Mutational analysis of a nanobody designed against CutA

The target was the divalent-cation tolerance protein CutA from a Candidatus Saccharibacteria bacterium.

Target sequence: MRKLCYLTLTCDDSEKEVIANALLEKHLIVCAKFLPVNAMYWWQGSIANENEVMLFMESADDLFEEIERELKKIHSYDTFVLTQIAINNINEDARKWMEGELKTGEQ

Starting nanobody, numbered sequentially along the chain like the target: QVQLVESGGGLVQAGGSLRLSCAASGFDISKAVMAWYRQAPGKEREWVAAITVKNGKTKYADSVKGRFTISRDNAKNTVYLQMNSLKPEDTAVYYCYVIWTGEYWGQGTQVTVSA

Predicted complex (target, then binder):
Amino acid sequence: MRKLCYLTLTCDDSEKEVIANALLEKHLIVCAKFLPVNAMYWWQGSIANENEVMLFMESADDLFEEIERELKKIHSYDTFVLTQIAINNINEDARKWMEGELKTGEQ
Amino acid sequence: QVQLVESGGGLVQAGGSLRLSCAASGFDISKAVMAWYRQAPGKEREWVAAITVKNGKTKYADSVKGRFTISRDNAKNTVYLQMNSLKPEDTAVYYCYVIWTGEYWGQGTQVTVSA
Repeated sequence: MRKLCYLTLTCDDSEKEVIANALLEKHLIVCAKFLPVNAMYWWQGSIANENEVMLFMESADDLFEEIERELKKIHSYDTFVLTQIAINNINEDARKWMEGELKTGEQ
Repeated sequence: QVQLVESGGGLVQAGGSLRLSCAASGFDISKAVMAWYRQAPGKEREWVAAITVKNGKTKYADSVKGRFTISRDNAKNTVYLQMNSLKPEDTAVYYCYVIWTGEYWGQGTQVTVSA
């Protein structure tokens, strides 16, 4: 059984749809949800405060490296944070839907 | 209607230069990721360069860094690829590629670099 996951990625609001479309068109994700967030983080010795969008996406573990490669081509941040969160359990109809939409993993 | 018209390909000797253009219509290129891909005979299509939506940041494949420059002219709605120090290995069909509301491809323009 294929290992399904959530992926999270933050980006500027101006890029959220282009990034989502890039991944959806390649069948690397099945869904992208956009969550406006206010982020605080350490930058150059002080705490920065920025408005961003978190993309909350549904995918599979075996697609992570390909997704990272695609994002490196198009994401405006020098360093972006892509995280993978395991899905321990999902209802059967959703699993079938996700497995049917996702690209087969790399070999 | 998204249309992408590439031009500027041709035959050039190794060490030479070419400038490719991709004239876009039907959308504002500043709202999209604009990119170039290439495909050599018998090989898979490979990414060459891109320019991002936020701040127009440029990105390059390692094989072309320092030799190729992607740029855009928003007033002309056109993206360019300046190719310098060309090598026979750069011989390929070059495609303009856009991510906006979907994926869009140009028809391609042939670049041939002779020894």

All structures and binding outcomes below were predicted by computation, and none was measured.

Step 1. The nanobody received K54H and E103L. Lys54, in CDR2, had formed a salt bridge with target Asp12 and touched Glu15 and Ser76; Glu103, in CDR3, had paired with target Lys26 but lay close to Glu25. Predicted binding was improved, and the variant became the baseline. His54 hydrogen-bonded to Asp12 and stayed against Ser76, while Leu103 rested on Glu25 and Lys26. Binder Asn55 also gained a hydrogen bond to the Ser76 backbone, and binder Ile99 reached Ile74. Relief of the repulsion between the glutamates plausibly contributed.

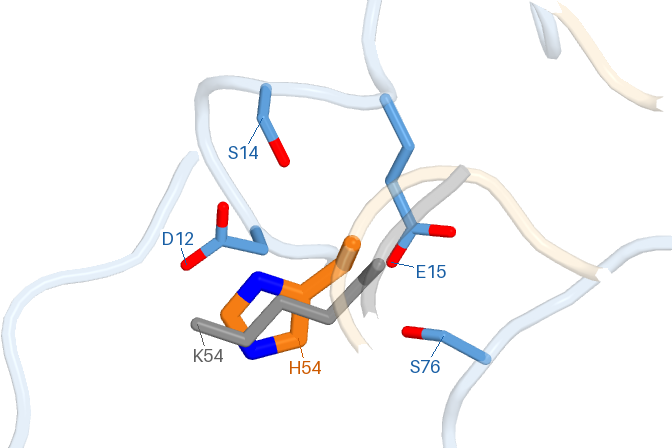
K54H beside target Asp12, Ser14, Glu15 and Ser76, with the old side chain gray, the new one orange and target residues blue. Throughout, dashed lines are the polar contacts of just the one model drawn; a bond that most other predictions lack is treated as absent in the text.

Step 2. T52S, K59Q and Y97E came next. Thr52 had lain against target Ser76, Lys59 had touched Lys73 and hydrogen-bonded to the backbone of Lys72 and His75, and Tyr97 had grazed Lys26. The variant was predicted to bind more weakly and was discarded. Ser52 kept its contact, but Gln59 only brushed the target and Glu97 made no lasting contact. Losing the backbone hydrogen bonds was a likely cause.

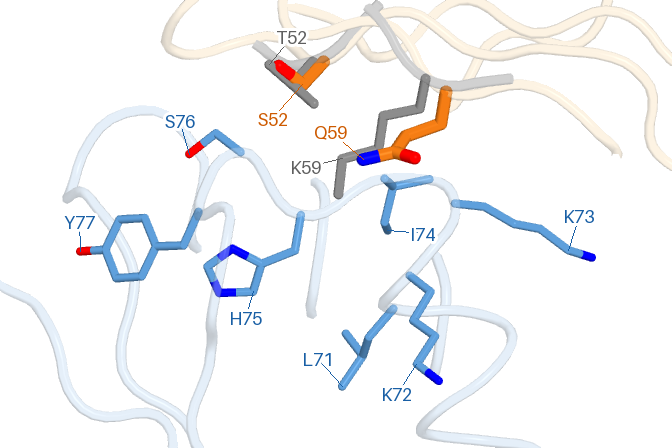
K59Q and T52S alongside target residues Leu71 to Tyr77.

Step 3. G56D and T101N altered Gly56, which had no stable contact, and Thr101, which skimmed target Asn21 and Glu25. Predicted binding was essentially unchanged, and the baseline stood. Asp56 remained free of the target and Asn101 was as peripheral as the threonine, which probably explains the tolerance.

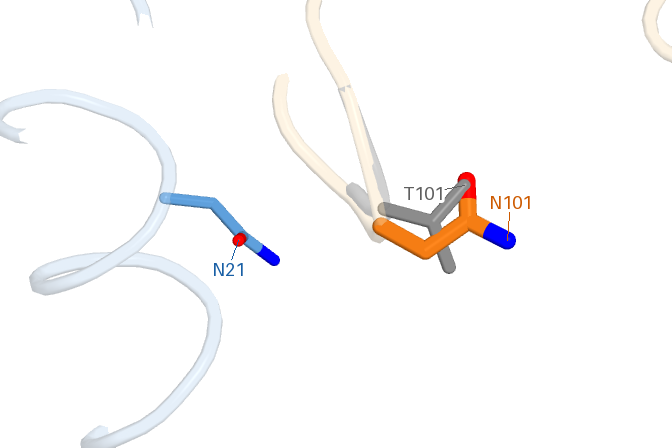
T101N near target Asn21.

Step 4. K57N and W100R replaced Lys57, the salt-bridge partner of target Asp78, and Trp100, whose backbone hydrogen-bonded to Asn21. The pair was computed to be strongly unfavorable and was dropped. Asn57 bonded to the Ser76 backbone instead, and Arg100 retained the Asn21 bond, but the Asn55 and Ile99 contacts gained in step 1 disappeared. Either the lost charge pair or the missing aromatic ring could have been responsible.

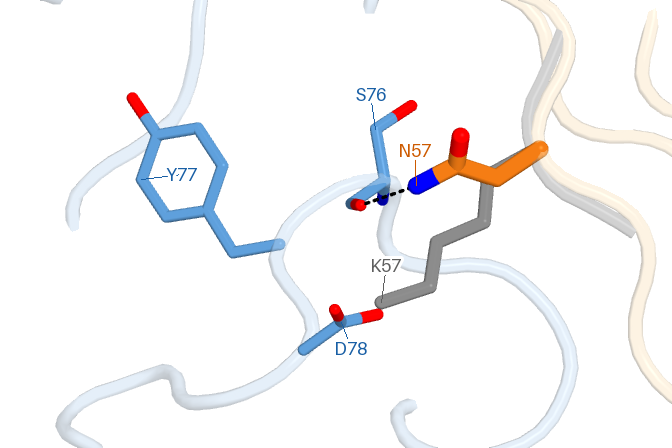
K57N with target Ser76, Tyr77 and Asp78.

Step 5. T52I and I99H changed Thr52, next to target Ser76, and Ile99, which sat on the helical residues Val18, Ala22 and Ile74. Predicted binding was sharply reduced, so neither was kept. The complex could not be modelled reliably, leaving the new contacts unknown. A polar imidazole would be expected to suit that hydrophobic patch poorly, and isoleucine may have crowded position 52.

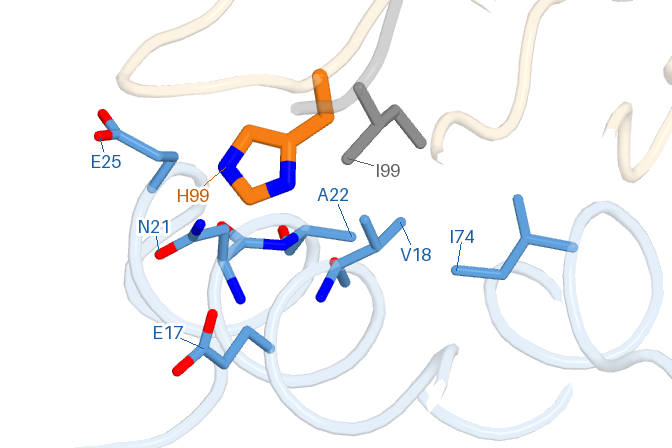
I99H, overlaid on the earlier design's pose, among target Val18, Asn21, Ala22 and Ile74.

Step 6. H54K, T101N and L103D were combined. His54 had hydrogen-bonded to target Asp12, Thr101 had been marginal, and Leu103 had covered Glu25 and Lys26. The variant was far inferior by the score and was rejected. Lys54 recovered its salt bridge, but Asp103 placed a negative charge beside Glu25 without engaging Lys26, and the Asn55 and Ile99 gains were again lost. Since T101N had appeared harmless in step 3, suspicion fell on the other mutations, especially the acid.

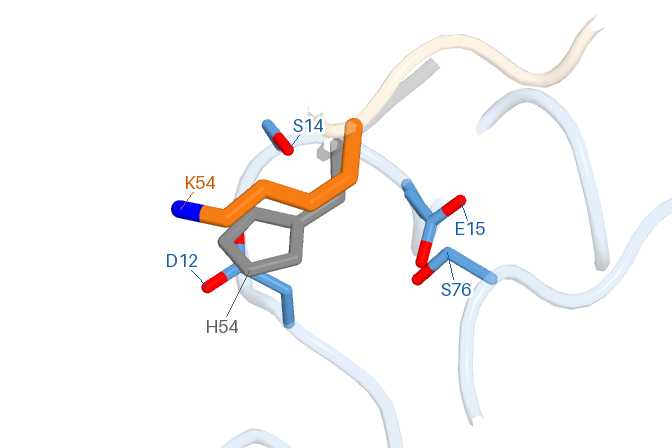
H54K with target Asp12, Ser14, Glu15 and Ser76.

Step 7. V33I and I99L exchanged one aliphatic residue for another: Val33, in CDR1, had contacted target Val18 and Ile74, which Ile99 shared along with Ala22. The variant was predicted to bind much more weakly, and the baseline was retained. No trustworthy binding mode emerged. As both side chains remained hydrophobic, the patch may be sensitive to size and branching.

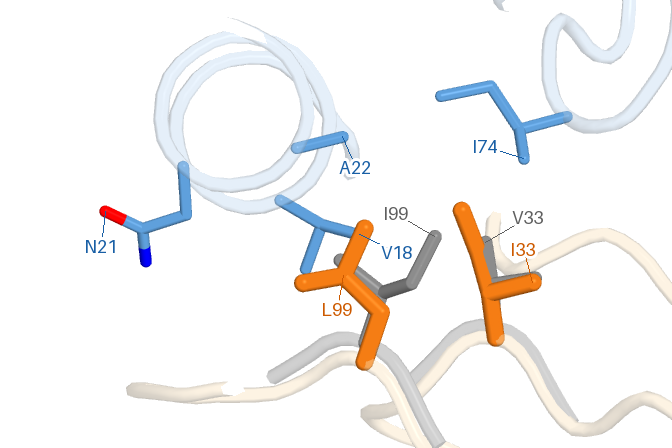
I99L and V33I facing target Val18, Asn21, Ala22 and Ile74.

Step 8. H54R and G56D replaced His54, which lay against target Asp12 and Ser76, and the noncontacting Gly56. The combination was predicted to be helpful and became the baseline. Arg54 touched Asp12, Glu15 and Ser76 and hydrogen-bonded to the last, while Asp56 stayed clear. Binder Lys57 gained contact with Ser76, although Asn55 lost its hydrogen bond and Lys59 left Lys73. Given the neutral result with G56D in step 3, arginine was the likelier contributor, perhaps through its reach across this acidic site.

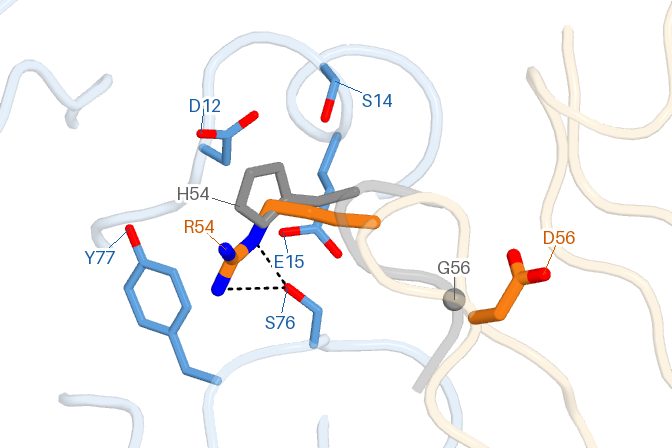
H54R and G56D near target Asp12, Glu15, Ser76 and Tyr77.

Step 9. R54L, K57M and G102L were introduced together. Arg54 had spanned target Asp12, Glu15 and Ser76, Lys57 had touched Ser76 and paired with Asp78, and Gly102 had brushed Asn21 and Glu25. Predicted binding was greatly reduced, and the variant was set aside. Its placement was uncertain, but nonpolar residues at 54 and 57 could not have supplied the hydrogen bond and salt bridge they displaced.

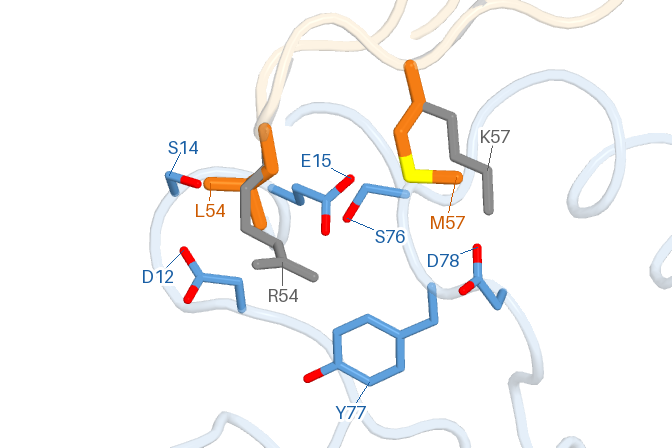
R54L and K57M, superimposed on the earlier design's pose, with target Asp12, Glu15, Ser76 and Asp78.

Step 10. A32D and Y97R affected residues with only glancing contacts, Ala32 with target Val18 and Tyr97 with Lys26. The pair was computed to be highly unfavorable and was abandoned. No dependable complex was obtained, and such slight contacts do not explain the loss. An acid beside Val18, a positive charge near Lys26 or disturbed nanobody loops were all possibilities.

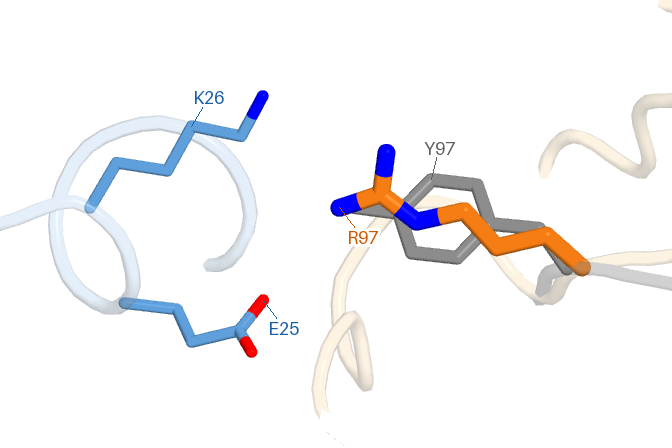
Y97R near target Glu25 and Lys26.

Step 11. D28T, R54H and K59R followed. Asp28 had made no persistent contact, Arg54 had hydrogen-bonded to target Ser76 beside Asp12 and Glu15, and Lys59 had bonded to the backbone of Lys72 and His75. The variant was predicted to bind more tightly and was adopted as the baseline. Thr28 stayed off the target, and His54 restored its Asp12 hydrogen bond. Arg59 lay against Lys73, hydrogen-bonded to the backbone of His75, Ser76 and Tyr77, and formed a salt bridge with Asp78. This network, well suited to a guanidinium group, was the most plausible source of the gain, although K59R was never tested alone.

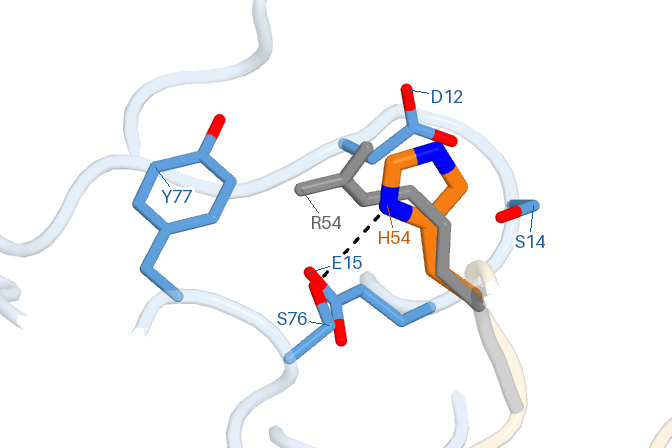
R54H with target Asp12, Ser14, Glu15, Ser76 and Tyr77.

Step 12. K31L, Y97W and T101M altered the rim, where Lys31 grazed target Val18, Tyr97 grazed Lys26, and Thr101 grazed Asn21 and Glu25. The set was predicted to be very harmful and was not retained. The model gave no reliable arrangement, and the earlier contacts offered no clear explanation.

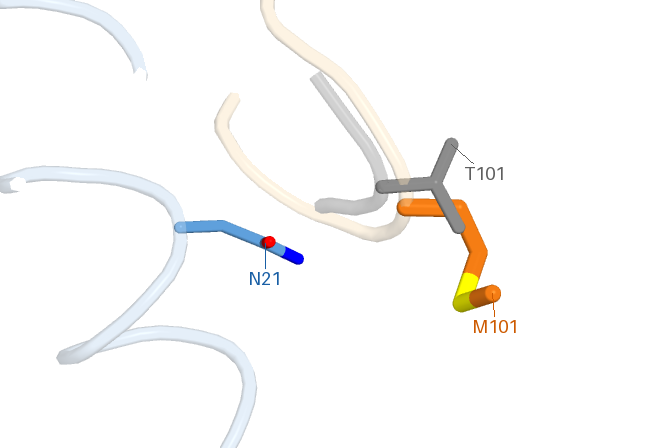
T101M next to target Asn21.

Step 13. I99L was paired with G102K. Ile99 had rested on target Val18, Ala22 and Ile74, and Gly102 had just reached Glu25. Predicted binding was markedly reduced, leaving the baseline in place. Leu99 kept the same partners, Lys102 formed no stable pairing with Glu25, and binder Leu103 lost Lys26. These modest changes hardly account for the drop; losing glycine's flexibility or isoleucine's shape may have shifted CDR3.

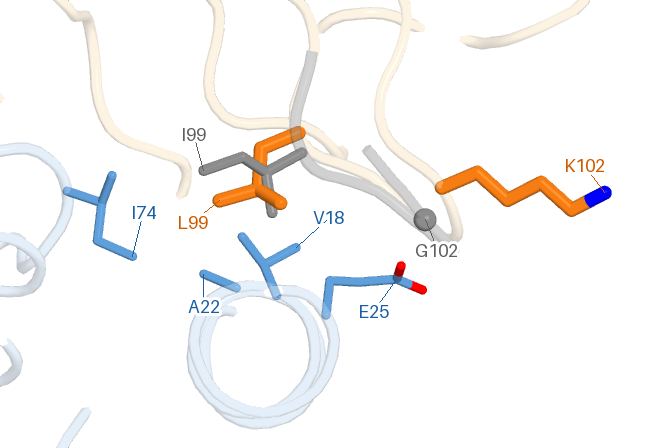
I99L and G102K with target Val18, Ala22, Glu25 and Ile74.

Step 14. T52Y was tried together with I99L and G102K. Thr52 had fitted against target Ile74 and Ser76, Ile99 on the hydrophobic patch, and Gly102 at the edge of Glu25. This variant was much inferior by the score and was discarded. Unlike in step 13, the binding mode was unresolved, suggesting that tyrosine was too bulky at position 52.

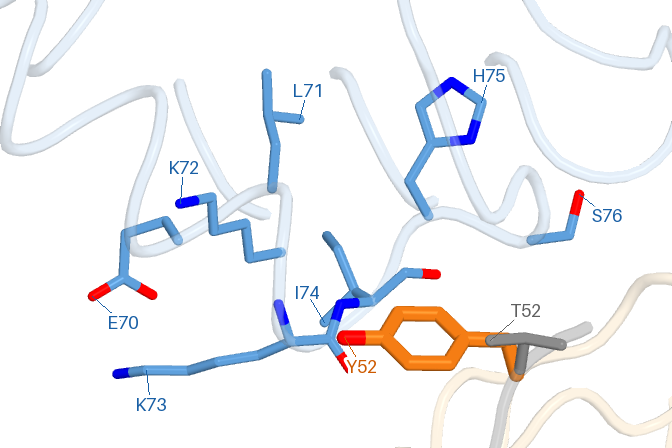
T52Y, placed on the earlier design's pose, beside target residues Glu70 to Ser76.

Step 15. V33N and L103T replaced Val33, against target Val18 and Ile74, and Leu103, against Glu25 and Lys26. Far weaker binding was predicted, and neither mutation was carried forward. The nanobody could not be positioned with confidence. Both mutations put polar groups where aliphatic side chains had been, probably sacrificing hydrophobic contact.

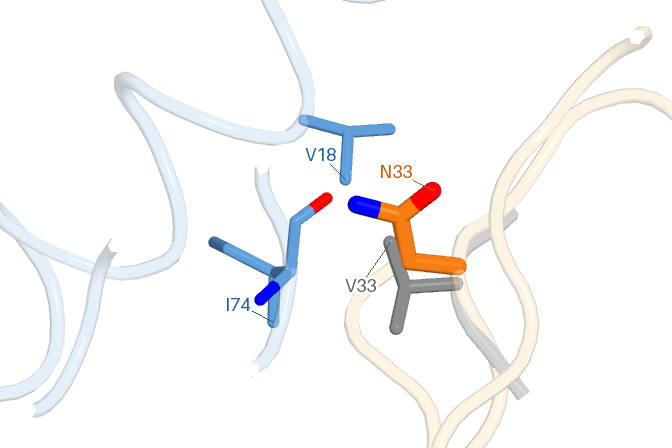
V33N, overlaid on the earlier design's pose, with target Val18 and Ile74.

Step 16. H54N and W100Q changed His54, hydrogen-bonded to target Asp12 and touching Ser76, and Trp100, bonded through its backbone to Asn21. The pair was computed to be very unfavorable and was rejected. Asn54 hydrogen-bonded to Asp12 and Ser14 but left Ser76, and Gln100 preserved the backbone bond. Binder Val53, Ile99 and Leu103 lost contact with Ser14, Ile74 and Lys26, respectively. As in step 4, removing tryptophan may have loosened CDR3.

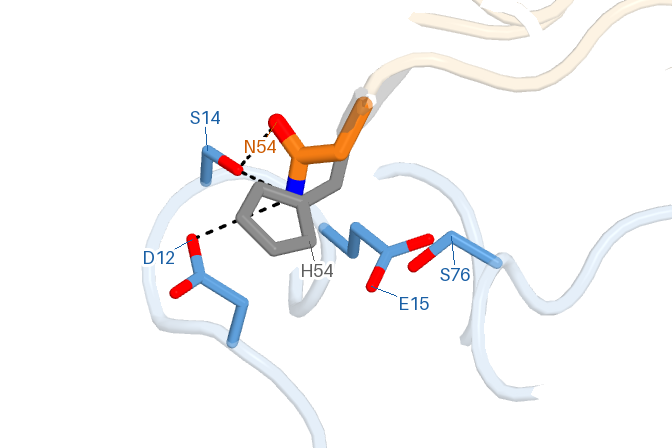
H54N with target Asp12, Ser14, Glu15 and Ser76.

Step 17. V33T and T52S modified Val33, on target Val18 and Ile74, and Thr52, on Ile74 and Ser76. Predicted binding was substantially reduced, and the baseline held. Thr33 lost Val18, and Ser52 gave up Ile74 while gaining a hydrogen bond to Glu15. Binder Val53 left Ser14, and Arg59 lost its Asp78 salt bridge and Ser76 backbone bond. Each mutation removed a methyl group, which apparently loosened the surrounding interface.

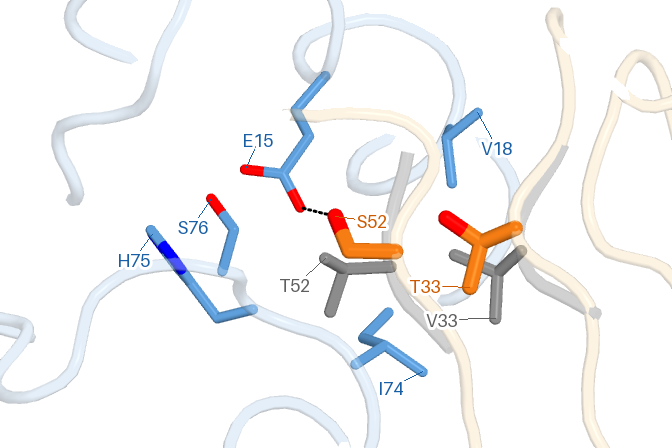
T52S and V33T among target Glu15, Val18, Ile74, His75 and Ser76.

The best design was that of step 11, carrying D28T, K54H, G56D, K59R and E103L relative to the start. It was predicted to bind much more tightly than the starting nanobody, with a confidently modelled interface.

Final sequence: QVQLVESGGGLVQAGGSLRLSCAASGFTISKAVMAWYRQAPGKEREWVAAITVHNDKTRYADSVKGRFTISRDNAKNTVYLQMNSLKPEDTAVYYCYVIWTGLYWGQGTQVTVSA

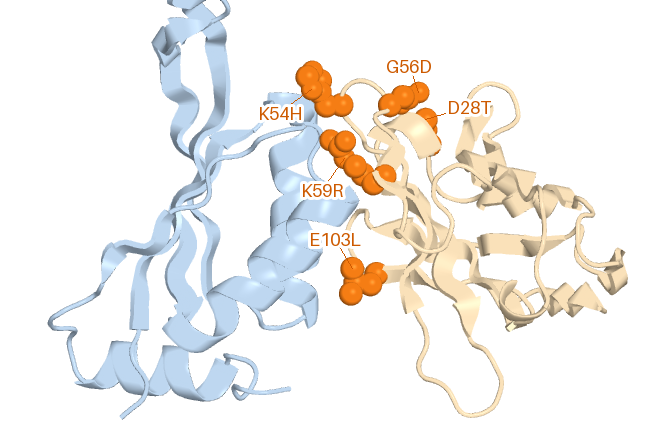
The whole final complex, with the target pale blue, the nanobody pale orange and side chains differing from the start as orange spheres.

Because mutations were always combined, preferences at single positions remain inferences. The predictions favored closely fitting, beta-branched binder residues (Val33, Thr52, Val53 and Ile99) around the target's hydrophobic Val18, Ala22 and Ile74. The target loop from His75 to Asp78 was best served by a long, positive hydrogen-bond donor, Arg59, with Lys57 alongside and framework Trp47 against Lys73. Near Asp12 and Ser76, they favored histidine or arginine at binder position 54; over Glu25 and Lys26, leucine at 103; and beside Asn21, retention of Trp100. They argued against an acid next to Glu25, nonpolar replacements at 54 and 57, changes of shape or polarity at 33, 52 and 99, and assuming that lightly contacting residues such as Tyr97 and Gly102 can be freely replaced.